# A nanobody against a loop-rich surface of a bacterial DUF4286 protein

The site on this bacterial DUF4286 domain-containing protein posed a problem of mixed chemistry. Much of it was loop, with prolines and leucines lying among glycines, glutamines and acidic side chains. A binder had to cover the nonpolar groups while leaving the polar ones either solvated or paired. The structures and binding effects described here, however plausible, were computed rather than measured.

Target sequence: MTKLFVMAAPILPGQTERWQRFLNTLNGEKSNEYKASREKLEVRERVFFQHTPQGDMVIVTFEGNDPESALTRFAQGRDAFTQWFLDEVKAIHGLDLTSPPRELMPELYADTGEVHASTY

Starting nanobody: QVQLVESGGGLVQPGGSLRLSCAASGFPSGEYSKYNMGWFRQAPGQGLEAVAAILASDNKGYYADSVKGRFTISRDNSKNTLYLQMNSLRAEDTAVYYCAAGPGSYFGLNLQLDYWGQGTLVTVSS

Predicted structure:
Amino acid sequence: MTKLFVMAAPILPGQTERWQRFLNTLNGEKSNEYKASREKLEVRERVFFQHTPQGDMVIVTFEGNDPESALTRFAQGRDAFTQWFLDEVKAIHGLDLTSPPRELMPELYADTGEVHASTY
Amino acid sequence: QVQLVESGGGLVQPGGSLRLSCAASGFPSGEYSKYNMGWFRQAPGQGLEAVAAILASDNKGYYADSVKGRFTISRDNSKNTLYLQMNSLRAEDTAVYYCAAGPGSYFGLNLQLDYWGQGTLVTVSS
Repeated sequence: MTKLFVMAAPILPGQTERWQRFLNTLNGEKSNEYKASREKLEVRERVFFQHTPQGDMVIVTFEGNDPESALTRFAQGRDAFTQWFLDEVKAIHGLDLTSPPRELMPELYADTGEVHASTY
Repeated sequence: QVQLVESGGGLVQPGGSLRLSCAASGFPSGEYSKYNMGWFRQAPGQGLEAVAAILASDNKGYYADSVKGRFTISRDNSKNTLYLQMNSLRAEDTAVYYCAAGPGSYFGLNLQLDYWGQGTLVTVSS
């Protein structure tokens, strides 16, 4: 059964351009490392950006068999890609992913289940 | 009861300077230094905007692009006080400025900040 983990992390004032470069790097120069990292964790990651009047917000989802443990396993990695990723998250969000606050983790309130094609 | 009180607002001409202060009271001994602190502003008819933040973990200032190079956030943990030095003020800096405090592991949007001041008005007009 696939589960979904969600995190909502505001961007620190003035750090949105750094976040854009970070995502460009993940989608470009480090895309192989990024994909390999998430395959090892057994999660599909999606990253959303939302501009709000109060500031910019990033929403990250992990989808997999045990996505909450995937975040913990990722944060314990000592390879160069993982350490770079953790440093960027701290600079952009002020977040230490080894101890993420629960306030960033939205509660699930509704789930209609998997979508199946009708055979009427 | 924790209270944050801003002061130092007023009327200033474009290109002028102001120094805002935020006095924190009611924190248990040693607790103020564990909070991330920030300044927010609201111009007439506009939403709330994050201006600057200072993290407890590294004591480093973070600034909105609109104020970077002109504003400086700082704090004095021995006096439970936060400051915003505002230089080279522009008409678009006219707003009510709010001091805010949030949990030490994270600074975010106003939904995640425990304490807010009542605000101090800054008017930049020739």

Residues are numbered sequentially along each chain, without an antibody numbering scheme. In the starting model, the binder's CDR2 lay against target Leu12, Pro13 and Gln15, and framework Tyr63 made backbone hydrogen bonds with target Pro13 and Gly14. CDR3 reached target Pro10, Leu12, Gln54, Met57 and Pro101. Each variant was made from, and compared with, the parent sequence, meaning the best design up to that point.

## CDR3 and the target's prolines

The first variant combined Y106W and Q112V. Binder Tyr106 rested on target Pro101, while Gln112 only grazed target Pro10, Glu103 and Leu104. Predicted binding was essentially unchanged, and the parent sequence was kept. Trp106 reached target Leu104 as well as Pro101, Val112 met target Glu103, and binder Leu55 picked up target Gly94. A larger ring seemed to fit at 106, at least alongside Val112, but the extra contacts brought no net advantage.

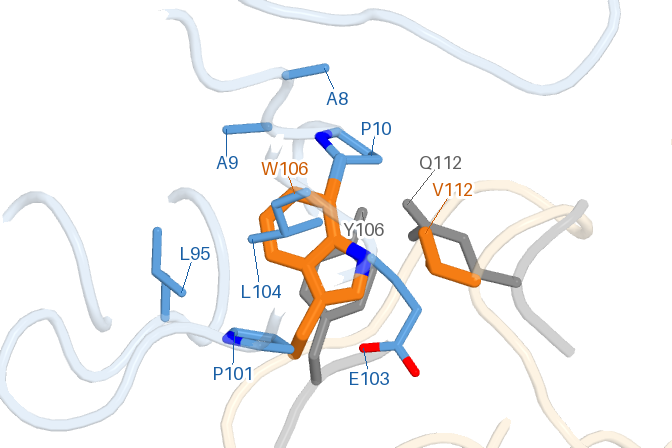
Y106W and Q112V near target Pro10, Pro101, Glu103 and Leu104, with old side chains in gray, new ones in orange and target residues in blue. Here and below, any dashes link polar atoms that lie close in one sampled model; the description keeps to bonds found in a majority of the models.

L109Y was paired with L113F. Binder Leu109 sat against target Pro10, Gln54 and Met57, whereas Leu113 had no persistent partner on the target. The variant ranked lower and could not be placed reliably on the site. Tyrosine may have been too bulky for the space that leucine filled, although the substitution at 113 could also have disturbed the loop.

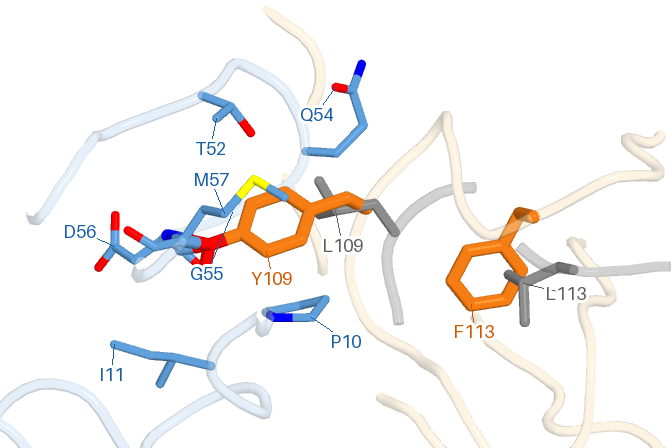
L109Y and L113F with target Pro10, Gln54, Gly55 and Met57.

Y106W then appeared with F107E, altering the binder rings that touched target Pro101 and Leu12, respectively. Predicted binding was reduced, and the arrangement of the complex became uncertain. Since Trp106 had been tolerated in another pairing, the likelier cause was the glutamate, which would bring a charge up against a nonpolar leucine.

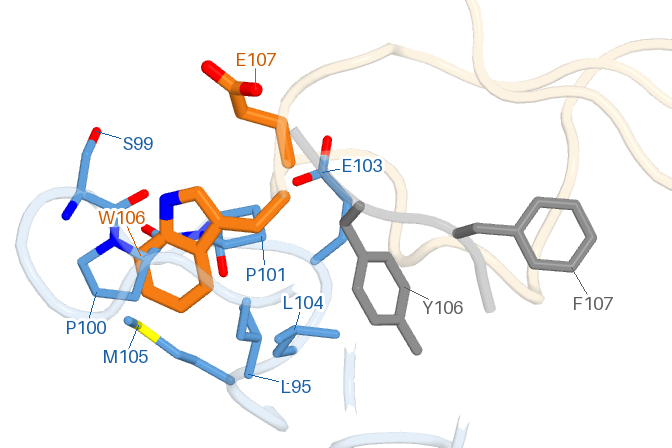
Y106W and F107E, laid onto the parent's pose, with target Leu95, Pro101, Glu103 and Leu104.

L111G removed a CDR3 side chain that made no lasting contact with the target. The modelled interaction got stronger, and this variant became the parent sequence. Gly111 made no lasting contact either, so the contacts did not explain the gain. Glycine allows backbone angles that other residues disfavor, and it may have let the loop settle more comfortably.

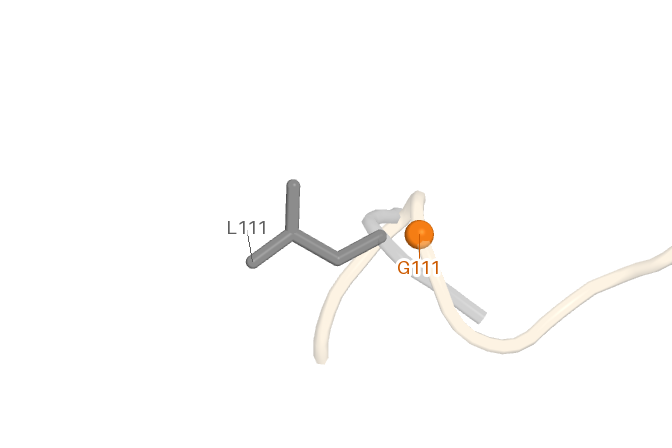
L111G in CDR3, with no target residue near enough to be drawn.

S105T and N110Q came next. Binder Ser105 brushed target Gly94 and Leu95, and Asn110 had no regular contact across the interface. Predicted binding was greatly improved, and both substitutions were carried forward. The new residues touched the target only lightly, Thr105 at Gly94, Leu95, Asp96 and Pro101, and Gln110 at Gln54. The more striking change was at binder Phe107, which now lay against target Pro10, Ile11 and Pro13 in addition to Leu12. The pair probably helped by shaping CDR3 so that this ring seated more fully, though their separate contributions could not be told apart.

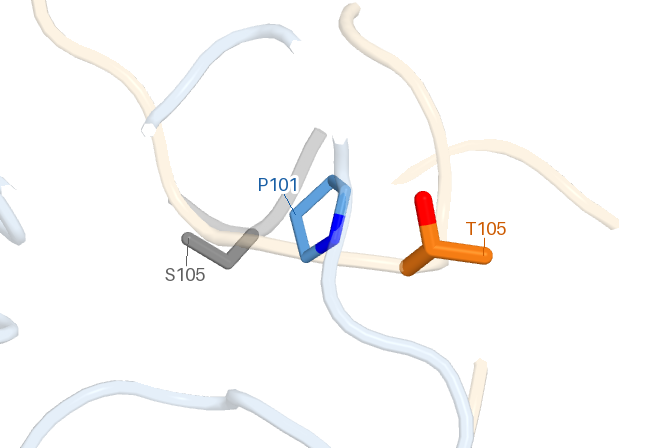
S105T beside target Pro101, with the old binder laid onto the new pose.

## The aromatic side chains of CDR2 and CDR3

In CDR2, Y62M replaced a tyrosine that lay across target Leu12, Pro13 and Gln15. This variant ranked far lower, with no dependable placement on the target. Methionine is hydrophobic but flexible, so the result suggested that nonpolar character alone could not stand in for tyrosine's broad, rigid face.

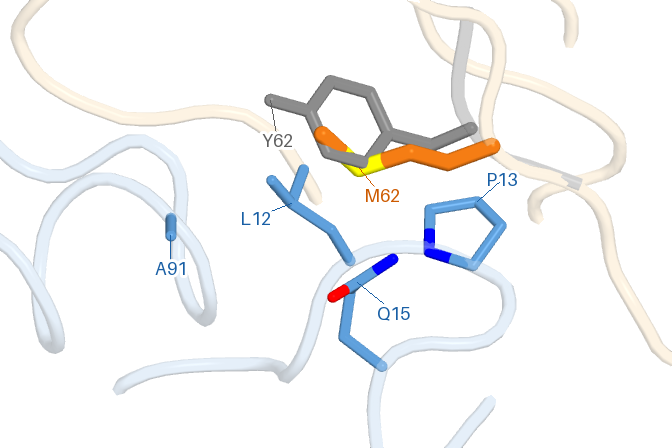
Y62M with target Leu12, Pro13, Gln15 and Ala91.

Y106I changed the CDR3 tyrosine that, in the current parent sequence, covered target Pro101, Glu103 and Leu104. The modelled interaction became much weaker. Ile106 had no sustained contact with the target, binder Phe107 lost target Pro10 and Ile11, and binder Lys68 lost a hydrogen bond to the backbone of target Gly14. A new contact between binder Gln112 and target Glu103 did not compensate. The shorter, branched side chain apparently could not span the gap, and the effect seemed to spread across the interface.

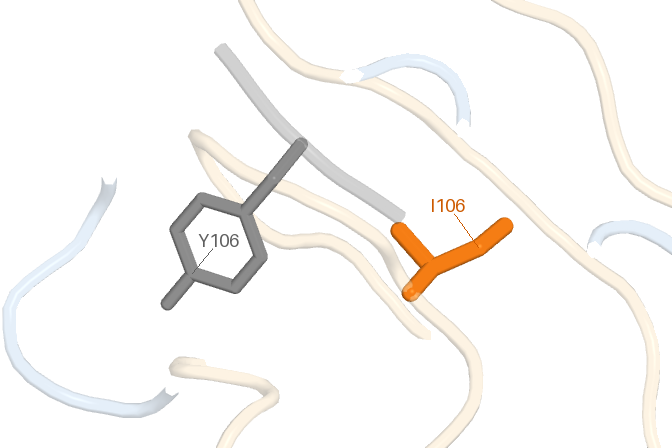
Y106I, with the old binder laid onto the new pose and no target residue close enough to be drawn.

F107V put a small branched residue in place of the binder ring that ran along target Pro10, Ile11, Leu12 and Pro13. It was predicted to diminish binding sharply, and no well-defined complex emerged. Valine kept the position nonpolar but presumably offered too little surface to cover that stretch of chain.

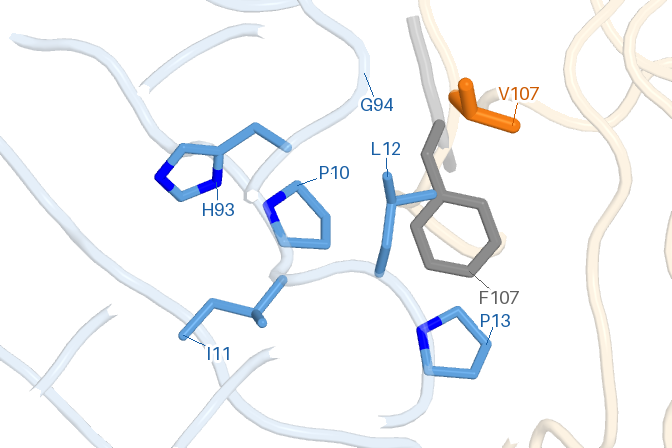
F107V with target Pro10, Ile11, Leu12, Pro13 and His93.

Y106A trimmed the binder side chain on target Pro101, Glu103 and Leu104 to a methyl group. Predicted binding was greatly reduced. Ala106 only skimmed target Leu104, binder Phe107 came away from target Ile11 and Leu12, and the bond from binder Lys68 to target Gly14 was again lost. Binder Gln112 gained target Pro10, but binder Asp114 ended up near the similarly charged target Glu103. As with isoleucine, it looked as though the ring at 106 had both made its own contacts and helped hold its neighbor in position.

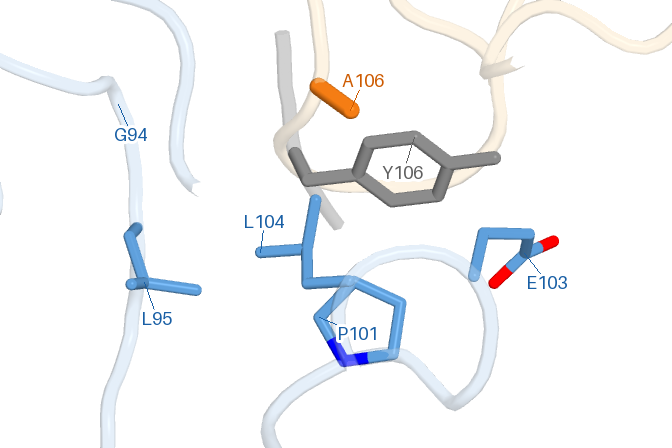
Y106A with target Leu95, Pro101, Glu103 and Leu104.

## Where both loops meet the target's Pro10 to Gln15 segment

A53S and L109H made two nonpolar binder positions more polar. Ala53 in CDR2 touched target Pro13, and Leu109 in CDR3 touched target Pro10, Gln54 and Met57. The pair ranked much lower, and the binder's position could not be assigned with confidence. Burying a hydroxyl or an imidazole without a hydrogen-bond partner is costly, so either substitution could have been responsible. Both replacements of Leu109 had accompanied a loss, but neither had been made alone.

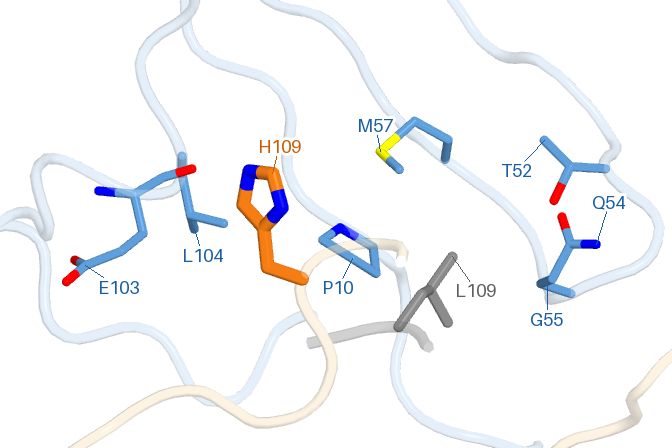
L109H, laid onto the parent's pose, with target Pro10, Gln54, Gly55 and Met57.

Y62L and Y106F changed the binder tyrosine on target Leu12, Pro13 and Gln15 together with the one on target Pro101, Glu103 and Leu104. The modelled interaction was far weaker, and its geometry was unresolved. Given the methionine result, losing the ring at 62 could have been enough. Whether position 106 needed its hydroxyl therefore remained open.

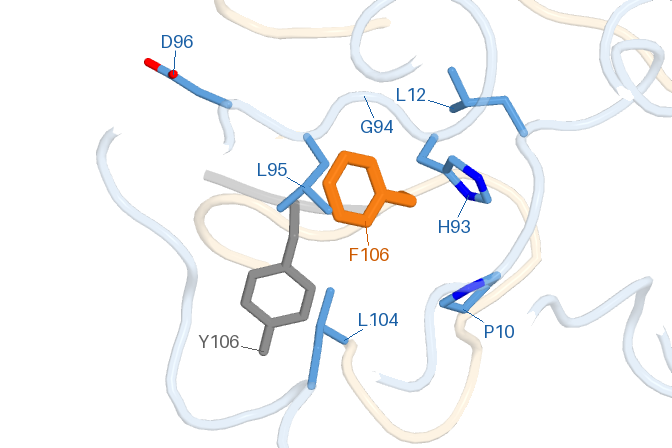
Y106F, laid onto the parent's pose, with target Gly94, Leu95, Asp96 and Leu104.

Y62F came with F107R. Both original binder rings touched target Leu12 and Pro13, with Tyr62 extending to Gln15 and Phe107 to Pro10 and Ile11. Together the substitutions were predicted to diminish binding greatly, and they yielded no trustworthy model of the complex. A charged arginine seemed a poor match for this nonpolar segment, although a cost from removing the Tyr62 hydroxyl could not be excluded.

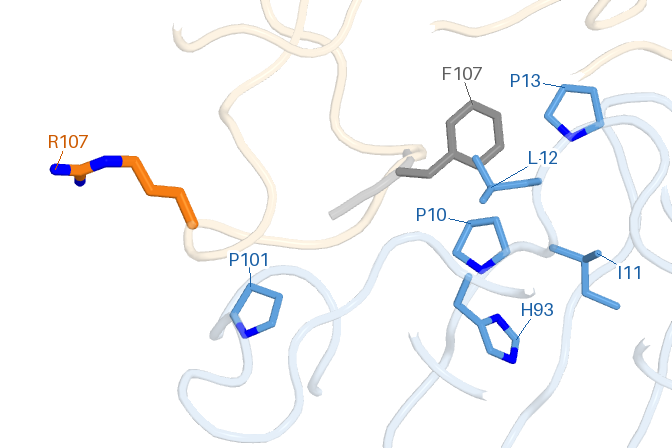
F107R, laid onto the parent's pose, with target Pro10, Ile11, Leu12 and Pro13.

Y62Q and Y106S placed smaller polar residues where the binder's tyrosines had covered the target patches around Leu12 and Pro101. This variant ranked far below the parent sequence and found no settled orientation. Glutamine and serine can form hydrogen bonds, as tyrosine can, but they probably could not replace the packing surface of the rings.

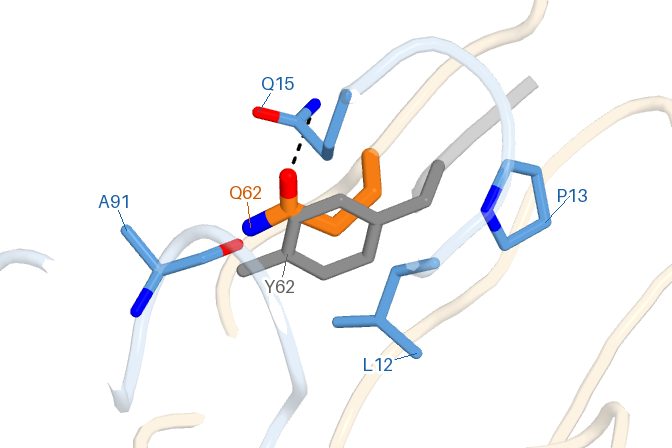
Y62Q with target Leu12, Pro13, Gln15 and Ala91.

F107Y added a hydroxyl to the binder ring lying along target Pro10 through Pro13. Predicted binding was about the same, so Phe107 stayed in the parent sequence. Tyr107 preserved those contacts and formed a backbone hydrogen bond with target His93. Further bonds between backbones linked binder Leu48 and Ala50 to target Gln54, and binder Thr105 to target Asp96. The shared ring seemed to be what mattered. The added bonds may have done little more than repay the loss of bonds to water.

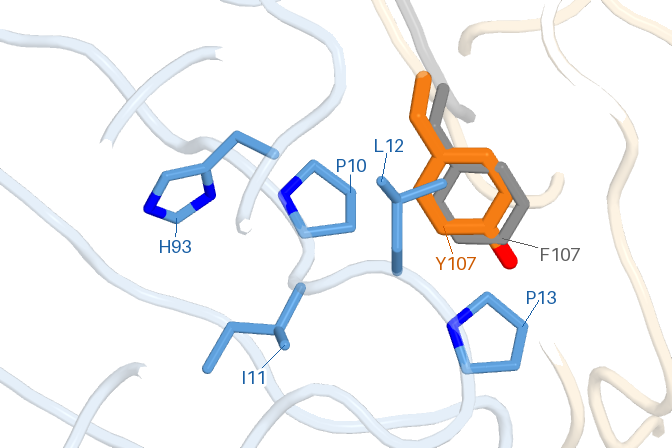
F107Y with target Pro10, Ile11, Leu12, Pro13 and His93.

Y62R exchanged the CDR2 ring on target Leu12, Pro13 and Gln15 for a long, positively charged side chain. The modelled interaction weakened greatly, leaving no reliable bound arrangement. Arginine has bulk and a flat tip, but its flexibility and charge probably suited the leucine and proline surface poorly.

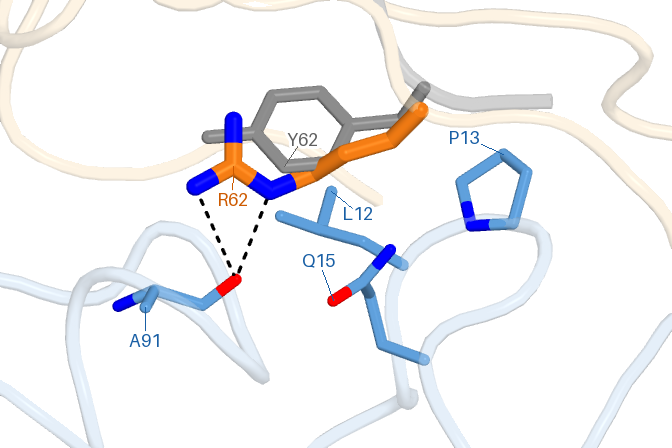
Y62R with target Leu12, Pro13, Gln15 and Ala91.

Y62T and Y106T put threonine at the binder positions facing target Leu12, Pro13 and Gln15 and target Pro101, Glu103 and Leu104, respectively. Predicted binding was severely reduced, and the binder's placement was again in doubt. The two effects could not be separated, but the result agreed with the single substitutions that had removed either ring.

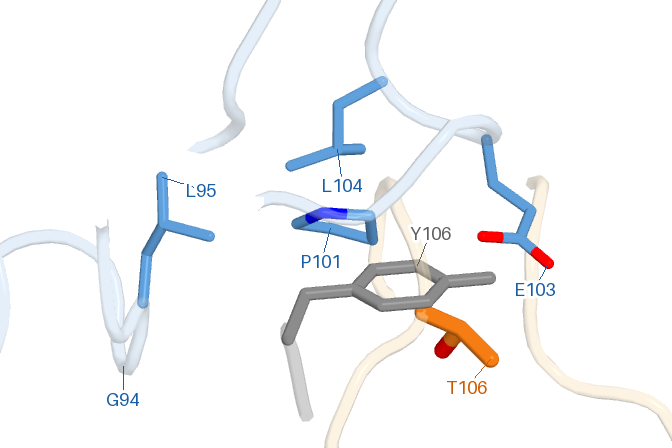
Y106T, laid onto the parent's pose, with target Leu95, Pro101, Glu103 and Leu104.

## The target loops at Gly94 and Gln54

S57M in CDR2 was combined with Q110P in CDR3. Binder Ser57 made only glancing contact with target Lys90, as did Gln110 with target Gln54. The variant ranked higher and became the parent sequence. The binder's new Met57 lay against target Gly94 and Leu95, and Pro110 settled onto target Gln54, while binder Tyr63 lost its backbone hydrogen bond to target Pro13. Methionine plausibly reached nonpolar surface that serine could not, and proline may have stiffened CDR3 in a useful shape. Either or both could have produced the gain.

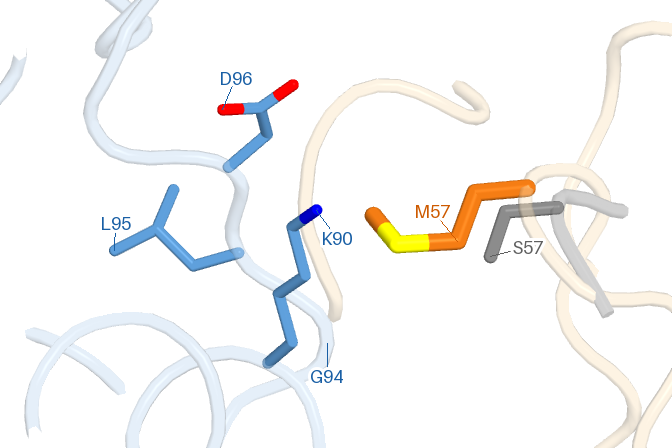
S57M with target Lys90, Gly94, Leu95 and Asp96.

## The interface as a whole

The best design overall carried S57M, S105T, N110P (by way of glutamine) and L111G. It ranked far higher than the starting nanobody, and its interface was predicted with confidence.

Final sequence: QVQLVESGGGLVQPGGSLRLSCAASGFPSGEYSKYNMGWFRQAPGQGLEAVAAILAMDNKGYYADSVKGRFTISRDNSKNTLYLQMNSLRAEDTAVYYCAAGPGTYFGLPGQLDYWGQGTLVTVSS

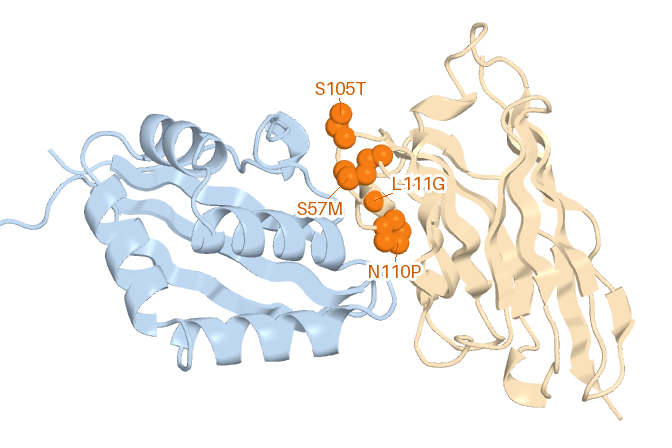
The final complex, with the target in pale blue, the binder in pale orange and the side chains that differ from the start as orange spheres.

The predictions favored a binder built around aromatic side chains at 62, 106 and 107. Position 62, over target Leu12 and Gln15, did best with tyrosine. Position 107, along target Pro10 through Pro13, accepted phenylalanine or tyrosine. Position 106, over target Pro101, Glu103 and Leu104, favored tyrosine, with tryptophan tolerated in one pairing.

Around these rings, the models favored glycine at binder position 111 and, on the less direct evidence of paired substitutions, a small Ala53, an aliphatic Leu109, a long nonpolar Met57, and Thr105 and Pro110 in CDR3. They argued against replacing the rings with small, aliphatic or charged side chains, and against assuming that extra contacts or hydrogen bonds would strengthen predicted binding.